# Improving a Minibinder Against an AB Hydrolase-1 Domain Protein, Step by Step

The target is an AB hydrolase-1 domain-containing protein from Actinomycetes.

Target sequence: MGHAQHSSELPRVGNGRGRVTRCRRSGVRRRTDQPAQDQSTEIRTYVGTFDAVAAGPRNGRKVLLLHGFPGLGIEWEEQLLALAAAGYRAVAPDQRGYSPGVRPSEIADYGLDYGVNDVVAIADALGWYKFDLVGHDWGACVAWVAAARYEYRVRRRR

Starting binder sequence: MSSVRGLILSFSPKDIMRVEVNSEEDAELVVRLYRKYESGELTREEVKELVEENGLSVEDVIKAEQ

Computed backbone of the complex, before any changes:
């Protein structure tokens, strides 16, 4: 049971290390701590612009994290930060329907093949040649098919 | 051209394992085993053992203390 002290935790503003602070003064905090915390970013692709959160050194090993349904990339925050501390460049996009810039109106545009194509579009836009995938729930299905098809597509031209 | 080289399994934020995948069969196996972990049918160690018994390389990216 994580840290469920029941009830709930205080709505704290930040974390124990630097971000969560008592905002009062002082301290300065380093709010601007640095981008190493998760950072909001946008990924412009040929399918549209995905919102995402990212962490880690830009030249680190690349990993894309795919949330489930329903979900948002920020749900991966703890994993993003842990992977970043292990040297990964971790990016968790808000998938189609959850990113304002990729929100087609037809339900048919939300099938698994479109999710897999989004992984390709995002990796291409980030310039990632080799990368790893993490997925949960719907995102695990997308990760499975993307891993299988990506190796196949790379070997055959379509 | 981008390619997926690994699937990362998160058992918790402090227990993250990477499995290298080189074929569709590898990817399917890894995801199927992870789903059995999520359902409670397999433990984290059983997933690792089964992945390794099928010849796949495993890396503990972040390993929980025992």
């Amino acid at each position: 049971m994580g840290h469920a002290q029941h009830s709930s935790e205080l709505p704290r503003v930040g974390n124990g290390r630097g971000r969560v602070t008592r905002c009062r003064r002082s301290g300065v905090r380093r709010r601007t701590d640095q981008p190493a915390q998760d950072q909001s970013t946008e990924i412009r692709t040929y399918v549209g612009t995905f919102d995402a959160v990212a962490a880690g050194p830009r030249n680190g090993r690349k990993v894309l994290l795919l949330h489930g349904f329903p979900g948002l990339g920020i749900e991966w925050e703890e994993q993003l930060l842990a992977l970043a501390a292990a040297g990964y460049r971790a990016v968790a996009p808000d998938q189609r329907g959850y990113s304002p810039g990729v929100r087609p109106s037809e339900i048919a545009d939300y099938g698994l093949d479109y999710g897999v194509n989004d992984v390709v579009a995002i990796a291409d836009a980030l310039g990632w040649y080799k990368f790893d995938l993490v997925g949960h729930d719907w995102g695990a299905c997308v990760a499975w098919v993307a891993a299988a098809r990506y190796e196949y597509r790379v070997r055959r031209r379509r | 051209m981008s390619s997926v080289r690994g699937l990362i399994l998160s058992f918790s934020p402090k227990d993250i394992m990477r499995v290298e995948v080189n074929s569709e069969e590898d990817a399917e196996l890894v995801v199927r085993l992870y789903r059995k972990y999520e359902s409670g049918e397999l433990t984290r160690e059983e997933v690792k053992e089964l992945v390794e018994e099928n010849g796949l390389s495993v890396e503990d990216v972040i390993k929980a203390e025992q």

All structures and outcomes below are computed predictions; none has been measured in an experiment.

## 1. P13Y and E28I

The first step made two edits to the template, meaning the best design so far, which here was the starting binder: P13Y in a loop and E28I in the first helix. The pair was a poorer predicted binder, so the template stayed as it was.

In the template, binder Pro13 packed against target Glu78, and binder Glu28 lay against target Trp144. The model could not place the edited binder with confidence, so its new contacts are unknown. One possible reason is size: tyrosine is much larger than proline and may not have suited the spot beside Glu78. E28I also swapped a charged side chain for a greasy one, and the two effects cannot be separated.

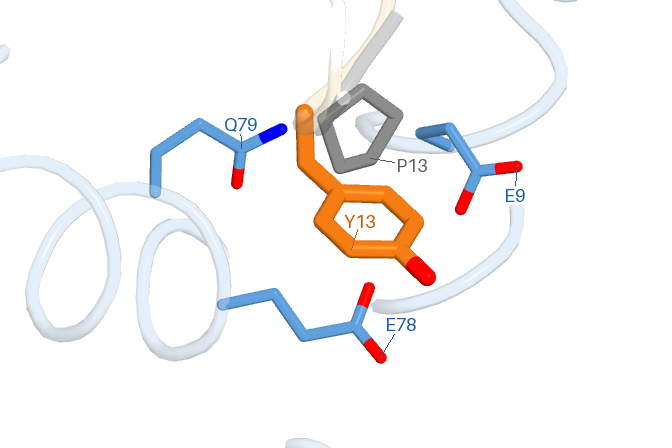
Close-up of P13Y, with the old side chain in gray, the new one in orange and target residues Glu9, Glu78 and Gln79 in blue. Throughout, dashed lines are the polar contacts of just the one model drawn; the discussion ignores those that don't recur across predictions.

## 2. L7Y and E28K

This step returned to the same template and combined L7Y, in the first strand, with E28K, in the first helix. It brought a predicted loss, and neither edit was kept.

Binder Leu7 had packed on target Ala143, and binder Glu28 on target Trp144. Again the model gave no trustworthy placement for the variant, so what replaced those contacts is not known. Tyrosine is bulkier than leucine and carries a polar hydroxyl, which may have suited the small, nonpolar Ala143 less well. E28K reversed a charge at the same time, so the blame cannot be assigned.

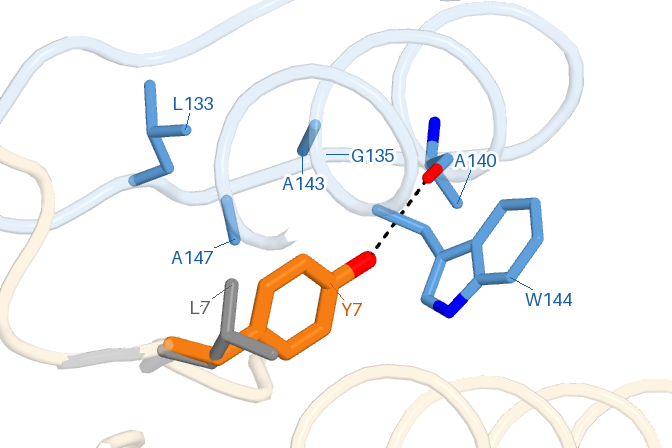
Close-up of L7Y, with target residues Leu133, Gly135, Ala140, Ala143, Trp144 and Ala147.

## 3. Y34F and I62V

The edits were Y34F, in the first helix, and I62V, in the third strand. Together they came out ahead in the prediction and became the new template.

Binder Tyr34 had only grazed target Gly135, and Phe34 made no lasting contact with the target. At position 62, isoleucine had packed on target Ala82; the smaller valine packed on both Ala82 and Leu83. That broader nonpolar contact may have helped. Elsewhere, binder Ser2 gained a hydrogen bond from its backbone to target Tyr150, while binder Ile8 lost its packing on target Val63 and Tyr88. With both edits made at once, the gain belongs to the pair.

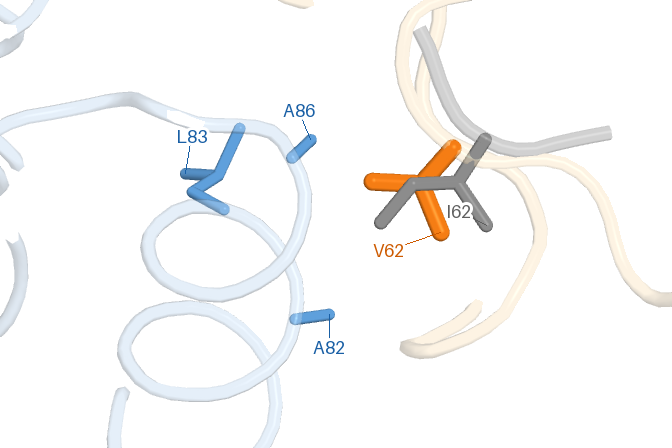
Close-up of I62V, with target residues Ala82, Leu83 and Ala86.

## 4. I16L and Q66N

Next came I16L, in the second strand, and Q66N, in the loop at the end of the chain. The result was a better predicted binder, and both edits were carried forward.

Binder Ile16 had packed on target Gln79 and Leu83, and Leu16 kept both contacts. Residue 66 had no steady contact with the target before or after. The visible difference was at binder Ile8, which packed on target Tyr88 again. That recovered contact may have contributed, but the contacts do not show which edit brought it about.

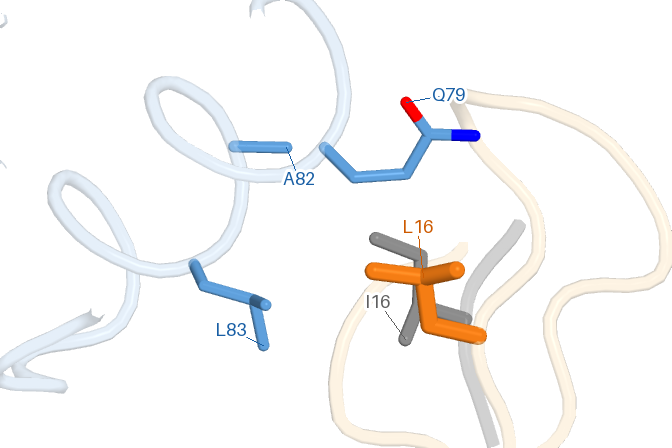
Close-up of I16L, with target residues Gln79, Ala82 and Leu83.

## 5. L7Q and I8K

Two neighbors in the first strand were edited: L7Q and I8K. The predicted loss was large, and the template did not change.

Binder Leu7 now packed on target Trp144. Binder Ile8 packed on target Tyr88, Asp132 and Val134, and its backbone was hydrogen-bonded to the backbone of target Leu133. The variant had no reliable predicted placement. Both edits replaced nonpolar side chains with polar ones, and the lysine also brought a charge. Losing greasy surface here is a likely reason for the drop, though the step does not show which position mattered more.

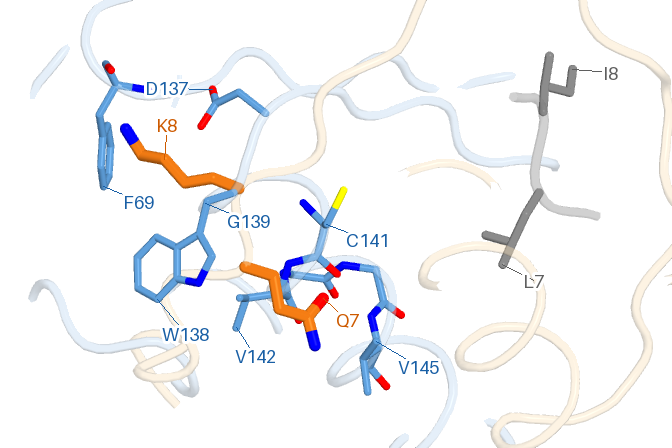
Close-up of I8K and L7Q, the variant laid onto the earlier design's pose, with target residues Phe69, Asp137, Trp138, Gly139, Cys141, Val142, Ala143, Trp144 and Val145.

## 6. L9R and V62L

This step paired L9R, in the first strand, with V62L, in the third. It fell far behind in the prediction, and the template was retained.

Binder Leu9 had made only slight contact with target Trp144, while binder Val62 packed on target Ala82 and Leu83. No dependable pose was predicted for the variant, so the fate of those contacts is unknown. L9R introduced a large, charged side chain, and V62L a somewhat larger nonpolar one. Either could have disturbed the fit, and nothing here separates them.

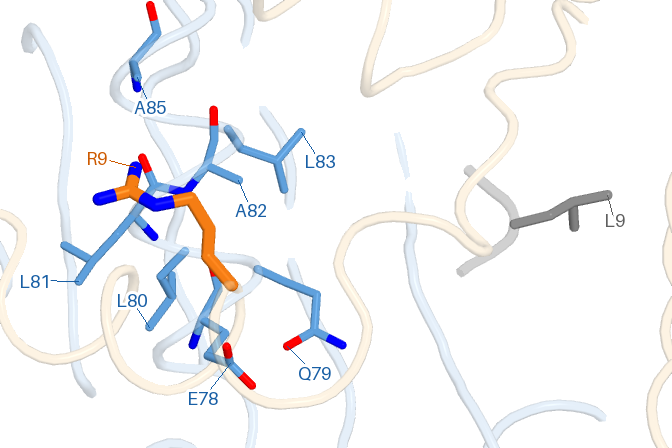
Close-up of L9R, the variant laid onto the earlier design's pose, with target residues Glu78, Gln79, Leu80, Leu81, Ala82, Leu83 and Ala85.

## 7. V4A and F34L

The edits were V4A, in the loop near the start of the chain, and F34L, in the first helix. The outcome was a large predicted loss, so the template remained in place.

Binder Val4 had packed on target Phe131 and Leu133. Ala4 lost both and merely brushed target Glu151. Leu34 touched target Gly135 and Ala140 lightly, much as Phe34 had touched Gly135. Binder Leu7 gained packing on target Ala143, while binder Met1 lost its contact with target Val154. The clearest change was at position 4, where alanine probably offered too little nonpolar surface, although F34L may also have played a part.

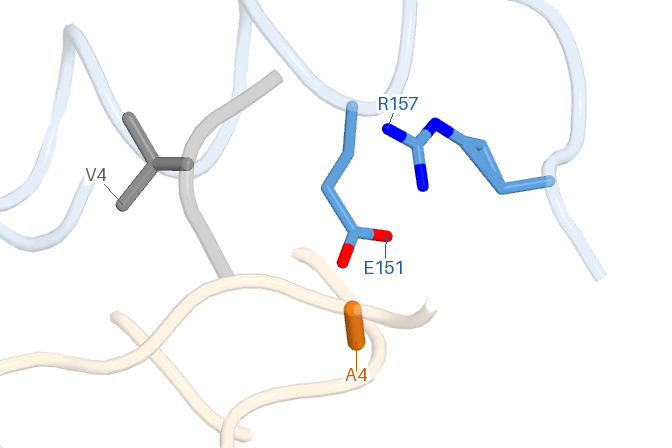
Close-up of V4A, the old binder laid onto the new pose, with target residues Glu151 and Arg157.

## 8. I8V and N22Q

I8V, in the first strand, was tried with N22Q, in a loop. The pair came out behind in the prediction, and the template was left unchanged.

Val8 kept its packing on target Asp132 and Val134, along with the backbone pairing to Leu133, but no longer reached target Tyr88. Gln22 lightly touched target Glu151, where Asn22 had made no steady contact. Binder Met1 also lost target Val154. Valine is smaller than isoleucine, so the missing contact with Tyr88 is a reasonable explanation for the loss, but not a proven one.

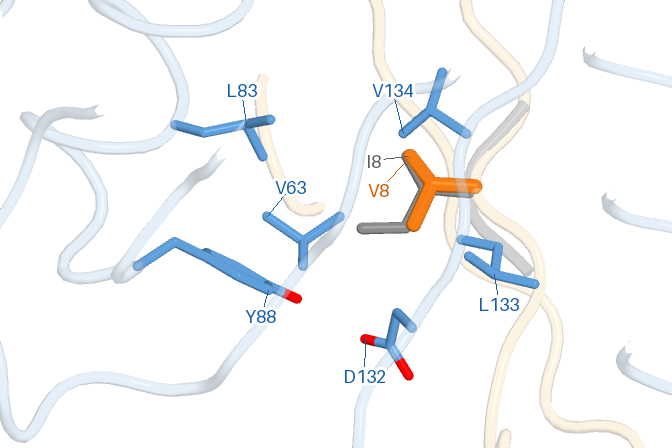
Close-up of I8V, with target residues Val63, Leu83, Tyr88, Asp132, Leu133 and Val134.

## 9. S2P and E24D

This step joined S2P, in the loop near the start of the chain, to E24D, in the first helix. It gave a predicted gain, and the pair became part of the template.

Binder Ser2 had hydrogen-bonded to target Asp124 and to the backbone of target Trp128, and had packed on target Phe131. Pro2 gave up those contacts and packed on target Val120, Ala123 and Asp124 instead. Asp24 lost the packing and salt bridge that Glu24 had made with target Arg149, and binder Met1 lost target Val154. The improvement therefore came despite lost polar contacts. Proline's nonpolar ring against Val120 and Ala123 may have compensated, but the edits were not tested apart.

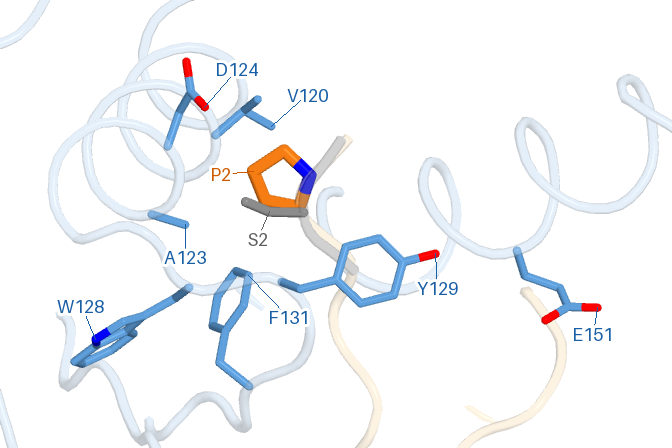
Close-up of S2P, with target residues Val120, Ala123, Asp124, Trp128, Tyr129, Phe131 and Glu151.

## 10. S23K and V62M

S23K, in a loop, was combined with V62M, in the third strand. This was a poorer predicted binder than the template, which was kept.

Residue 23 had no steady target contact as serine or as lysine. At position 62, valine's packing on target Ala82 and Leu83 gave way to faint contact between Met62 and target Ala82 and Ala86. Binder Pro13 and Leu16 both lost target Gln79, while binder Pro2 gained Phe131 and binder Ala27 gained Ala147. The longer methionine may have fitted less well than the compact valine, which would agree with the weakened contact there.

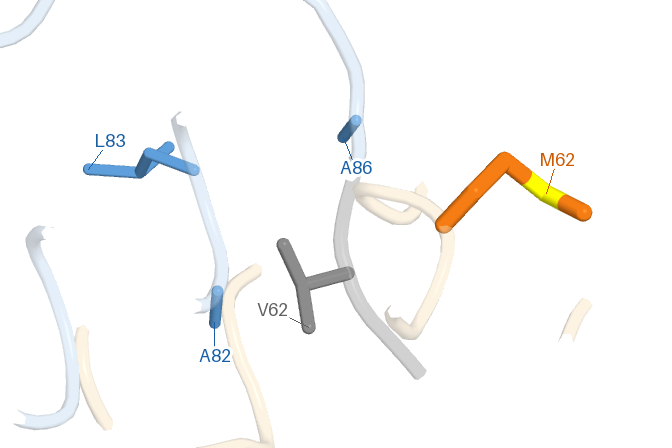
Close-up of V62M, with target residues Ala82, Leu83 and Ala86.

## 11. R5M and V61E

The edits were R5M, in the loop before the first strand, and V61E, in the third strand. The predicted loss was large, and neither edit was adopted.

Met5 preserved what Arg5 had done: it packed on target Lys130 and kept the backbone pairing with Phe131. Glu61, by contrast, lost the packing that Val61 had made on target Tyr88. A charged side chain is a poor replacement for a nonpolar one against an aromatic ring, so V61E is the likelier culprit. Binder Pro13 and Leu16 also lost target Gln79, while binder Pro2 gained Phe131 and binder Arg18 gained packing on Arg61.

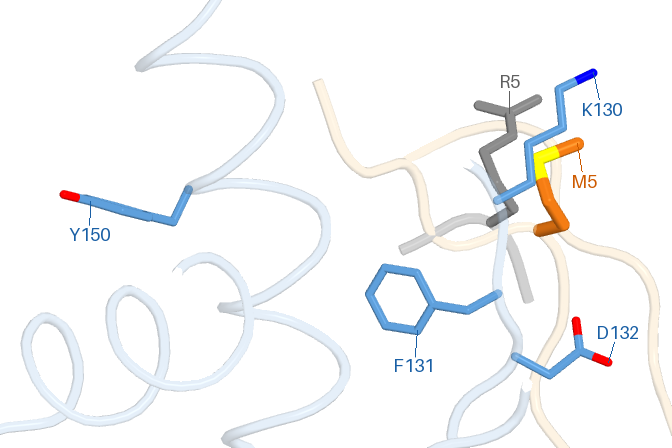
Close-up of R5M, with target residues Lys130, Phe131, Asp132 and Tyr150.

## 12. I8L and P13L

Here I8L, in the first strand, was made together with P13L, in a loop. The variant dropped far behind in the prediction, and the template stood.

Binder Ile8 had packed on target Tyr88, Asp132 and Val134, and binder Pro13 on target Glu78 and Gln79. The model offered no confident placement of the variant, so the contacts do not explain the result. Leucine matches isoleucine in size and greasiness, so neither property accounts for a loss at position 8. At position 13, leucine is larger than proline, which may have mattered.

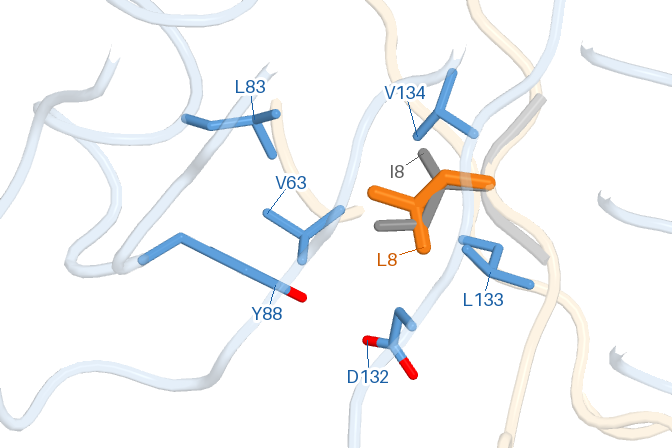
Close-up of I8L, with target residues Val63, Leu83, Tyr88, Asp132, Leu133 and Val134.

## 13. P13I and E59P

P13I, in a loop, was paired with E59P, in the third strand. The prediction showed a large loss, and the template was not altered.

Binder Glu59 had formed a salt bridge with target Arg61, and binder Pro13 had packed on target Glu78 and Gln79. The variant's pose was too uncertain to read. Proline has no charge with which to answer Arg61, so losing that salt bridge is a plausible reason for the drop. The bulkier isoleucine at position 13 may have added to it.

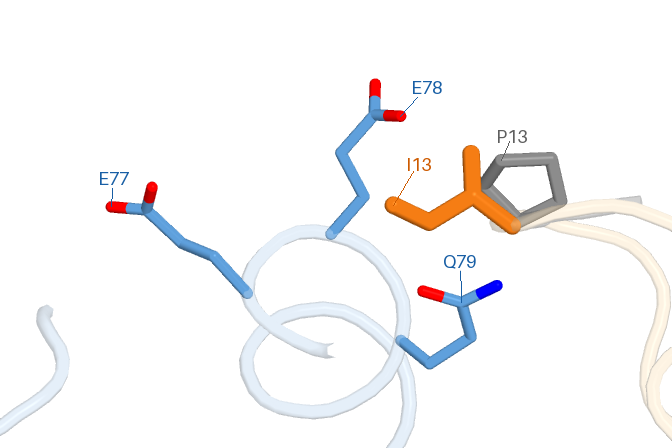
Close-up of P13I, the variant laid onto the earlier design's pose, with target residues Glu77, Glu78 and Gln79.

## 14. G6Y and A27V

This step made G6Y, in the first strand, and A27V, in the first helix. It was a far poorer predicted binder, and the template was unchanged.

The backbone of binder Gly6 had hydrogen-bonded to target Asp132 and to the backbone of target Leu133. Binder Ala27 had no steady target contact. No confident pose emerged for the variant. Tyrosine put a large side chain where glycine has none, which may have interfered with this close backbone contact, though A27V cannot be ruled out.

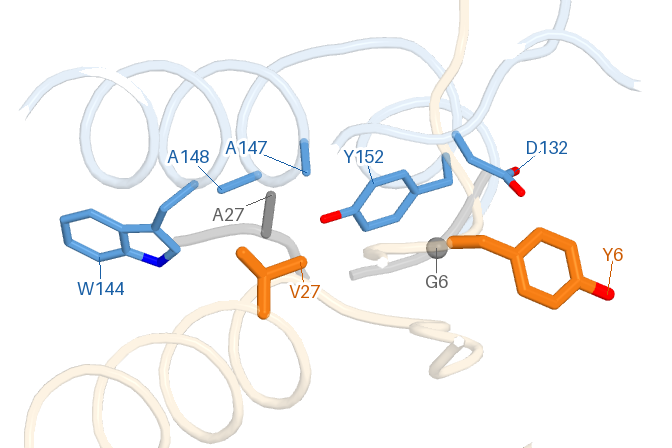
Close-up of G6Y and A27V, with target residues Asp132, Trp144, Ala147, Ala148 and Tyr152.

## 15. R18V and E28D

R18V, in the second strand, was tested alongside E28D, in the first helix. The outcome was a large predicted loss, and the template held.

Binder Arg18 had packed on target Asp132 and formed a salt bridge with it, despite sitting near the like-charged target Arg61. Val18 only skimmed Arg61, Tyr88 and Asp132. Residue 28 had no steady contact before or after. The whole binder also shifted: binder Arg5 left target Lys130 for Arg61, another like charge, and binder Ile8 lost Tyr88. Removing the positive charge that paired with Asp132 is the likeliest reason.

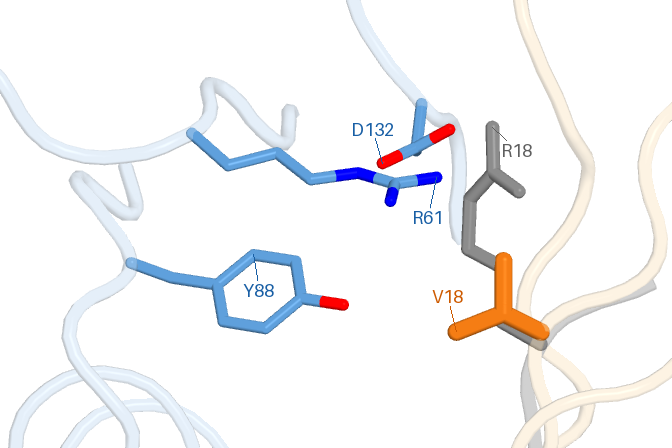
Close-up of R18V, with target residues Arg61, Tyr88 and Asp132.

## 16. G6H and V31I

The edits were G6H, in the first strand, and V31I, in the first helix. They came out far behind in the prediction, and the template was kept.

Binder Gly6 still held its backbone hydrogen bonds to target Asp132 and Leu133, while binder Val31 had no steady target contact. The variant could not be placed confidently. Histidine, like tyrosine, is far larger than glycine, so crowding is again a fair inference, with V31I as an untested partner.

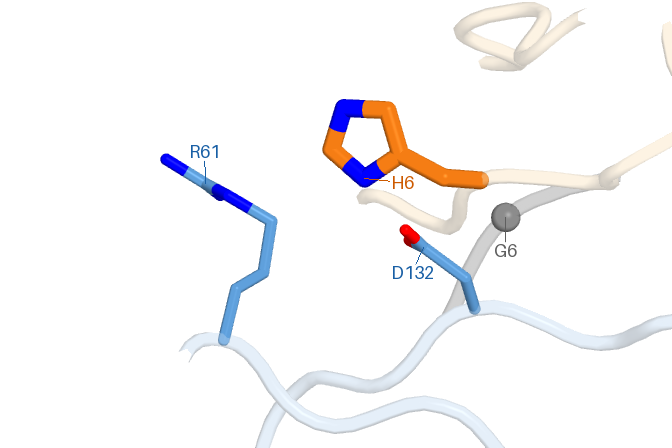
Close-up of G6H, with target residues Arg61 and Asp132.

## The best design

The best design was the template set in Step 9. It carried S2P, I16L, E24D, Y34F, I62V and Q66N, and was predicted to be a far better binder than the start.

Final binder sequence: MPSVRGLILSFSPKDLMRVEVNSDEDAELVVRLFRKYESGELTREEVKELVEENGLSVEDVVKAEN

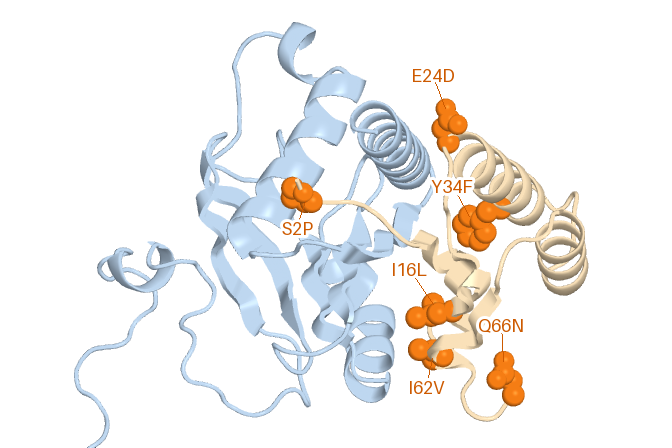
The whole final complex, with the target in pale blue, the binder in pale orange and the side chains that differ from the start shown as orange spheres.

## What this target wants from a binder

The predictions favor a binder whose first strand and the loop before it run along target residues Tyr129 to Val134. Binder Ser3, Arg5, Gly6 and Ile8 all pair with this stretch through their backbones. Position 6 is best left as glycine: both larger replacements brought large predicted losses, each with a partner edit. Position 8 favors isoleucine, since lysine, valine and leucine all did worse in company with other edits.

Around that strand, the target favors compact, nonpolar side chains. Valine at position 4 covers target Phe131 and Leu133, and valine at 61 meets Tyr88. Valine at 62 suits Ala82 and Leu83, where leucine and methionine fared worse in paired edits. Leucine at 16 packs on Gln79 and Leu83. Proline at 2 lies against Val120 and Ala123, and proline at 13 was never improved on by tyrosine, leucine or isoleucine, though each was tried with a second edit.

Charge is useful where it has a partner: arginine at 18 for target Asp132, and glutamate at 59 for target Arg61. Not every polar contact is essential, because Step 9 gained overall while losing several.

The predictions advise against bulk at position 6, polar or charged groups at 7 and 8, a negative charge at 61, and a trimmed side chain at 4. Because every step changed two residues, these lessons are strongest where several steps agree and remain tentative where only one speaks.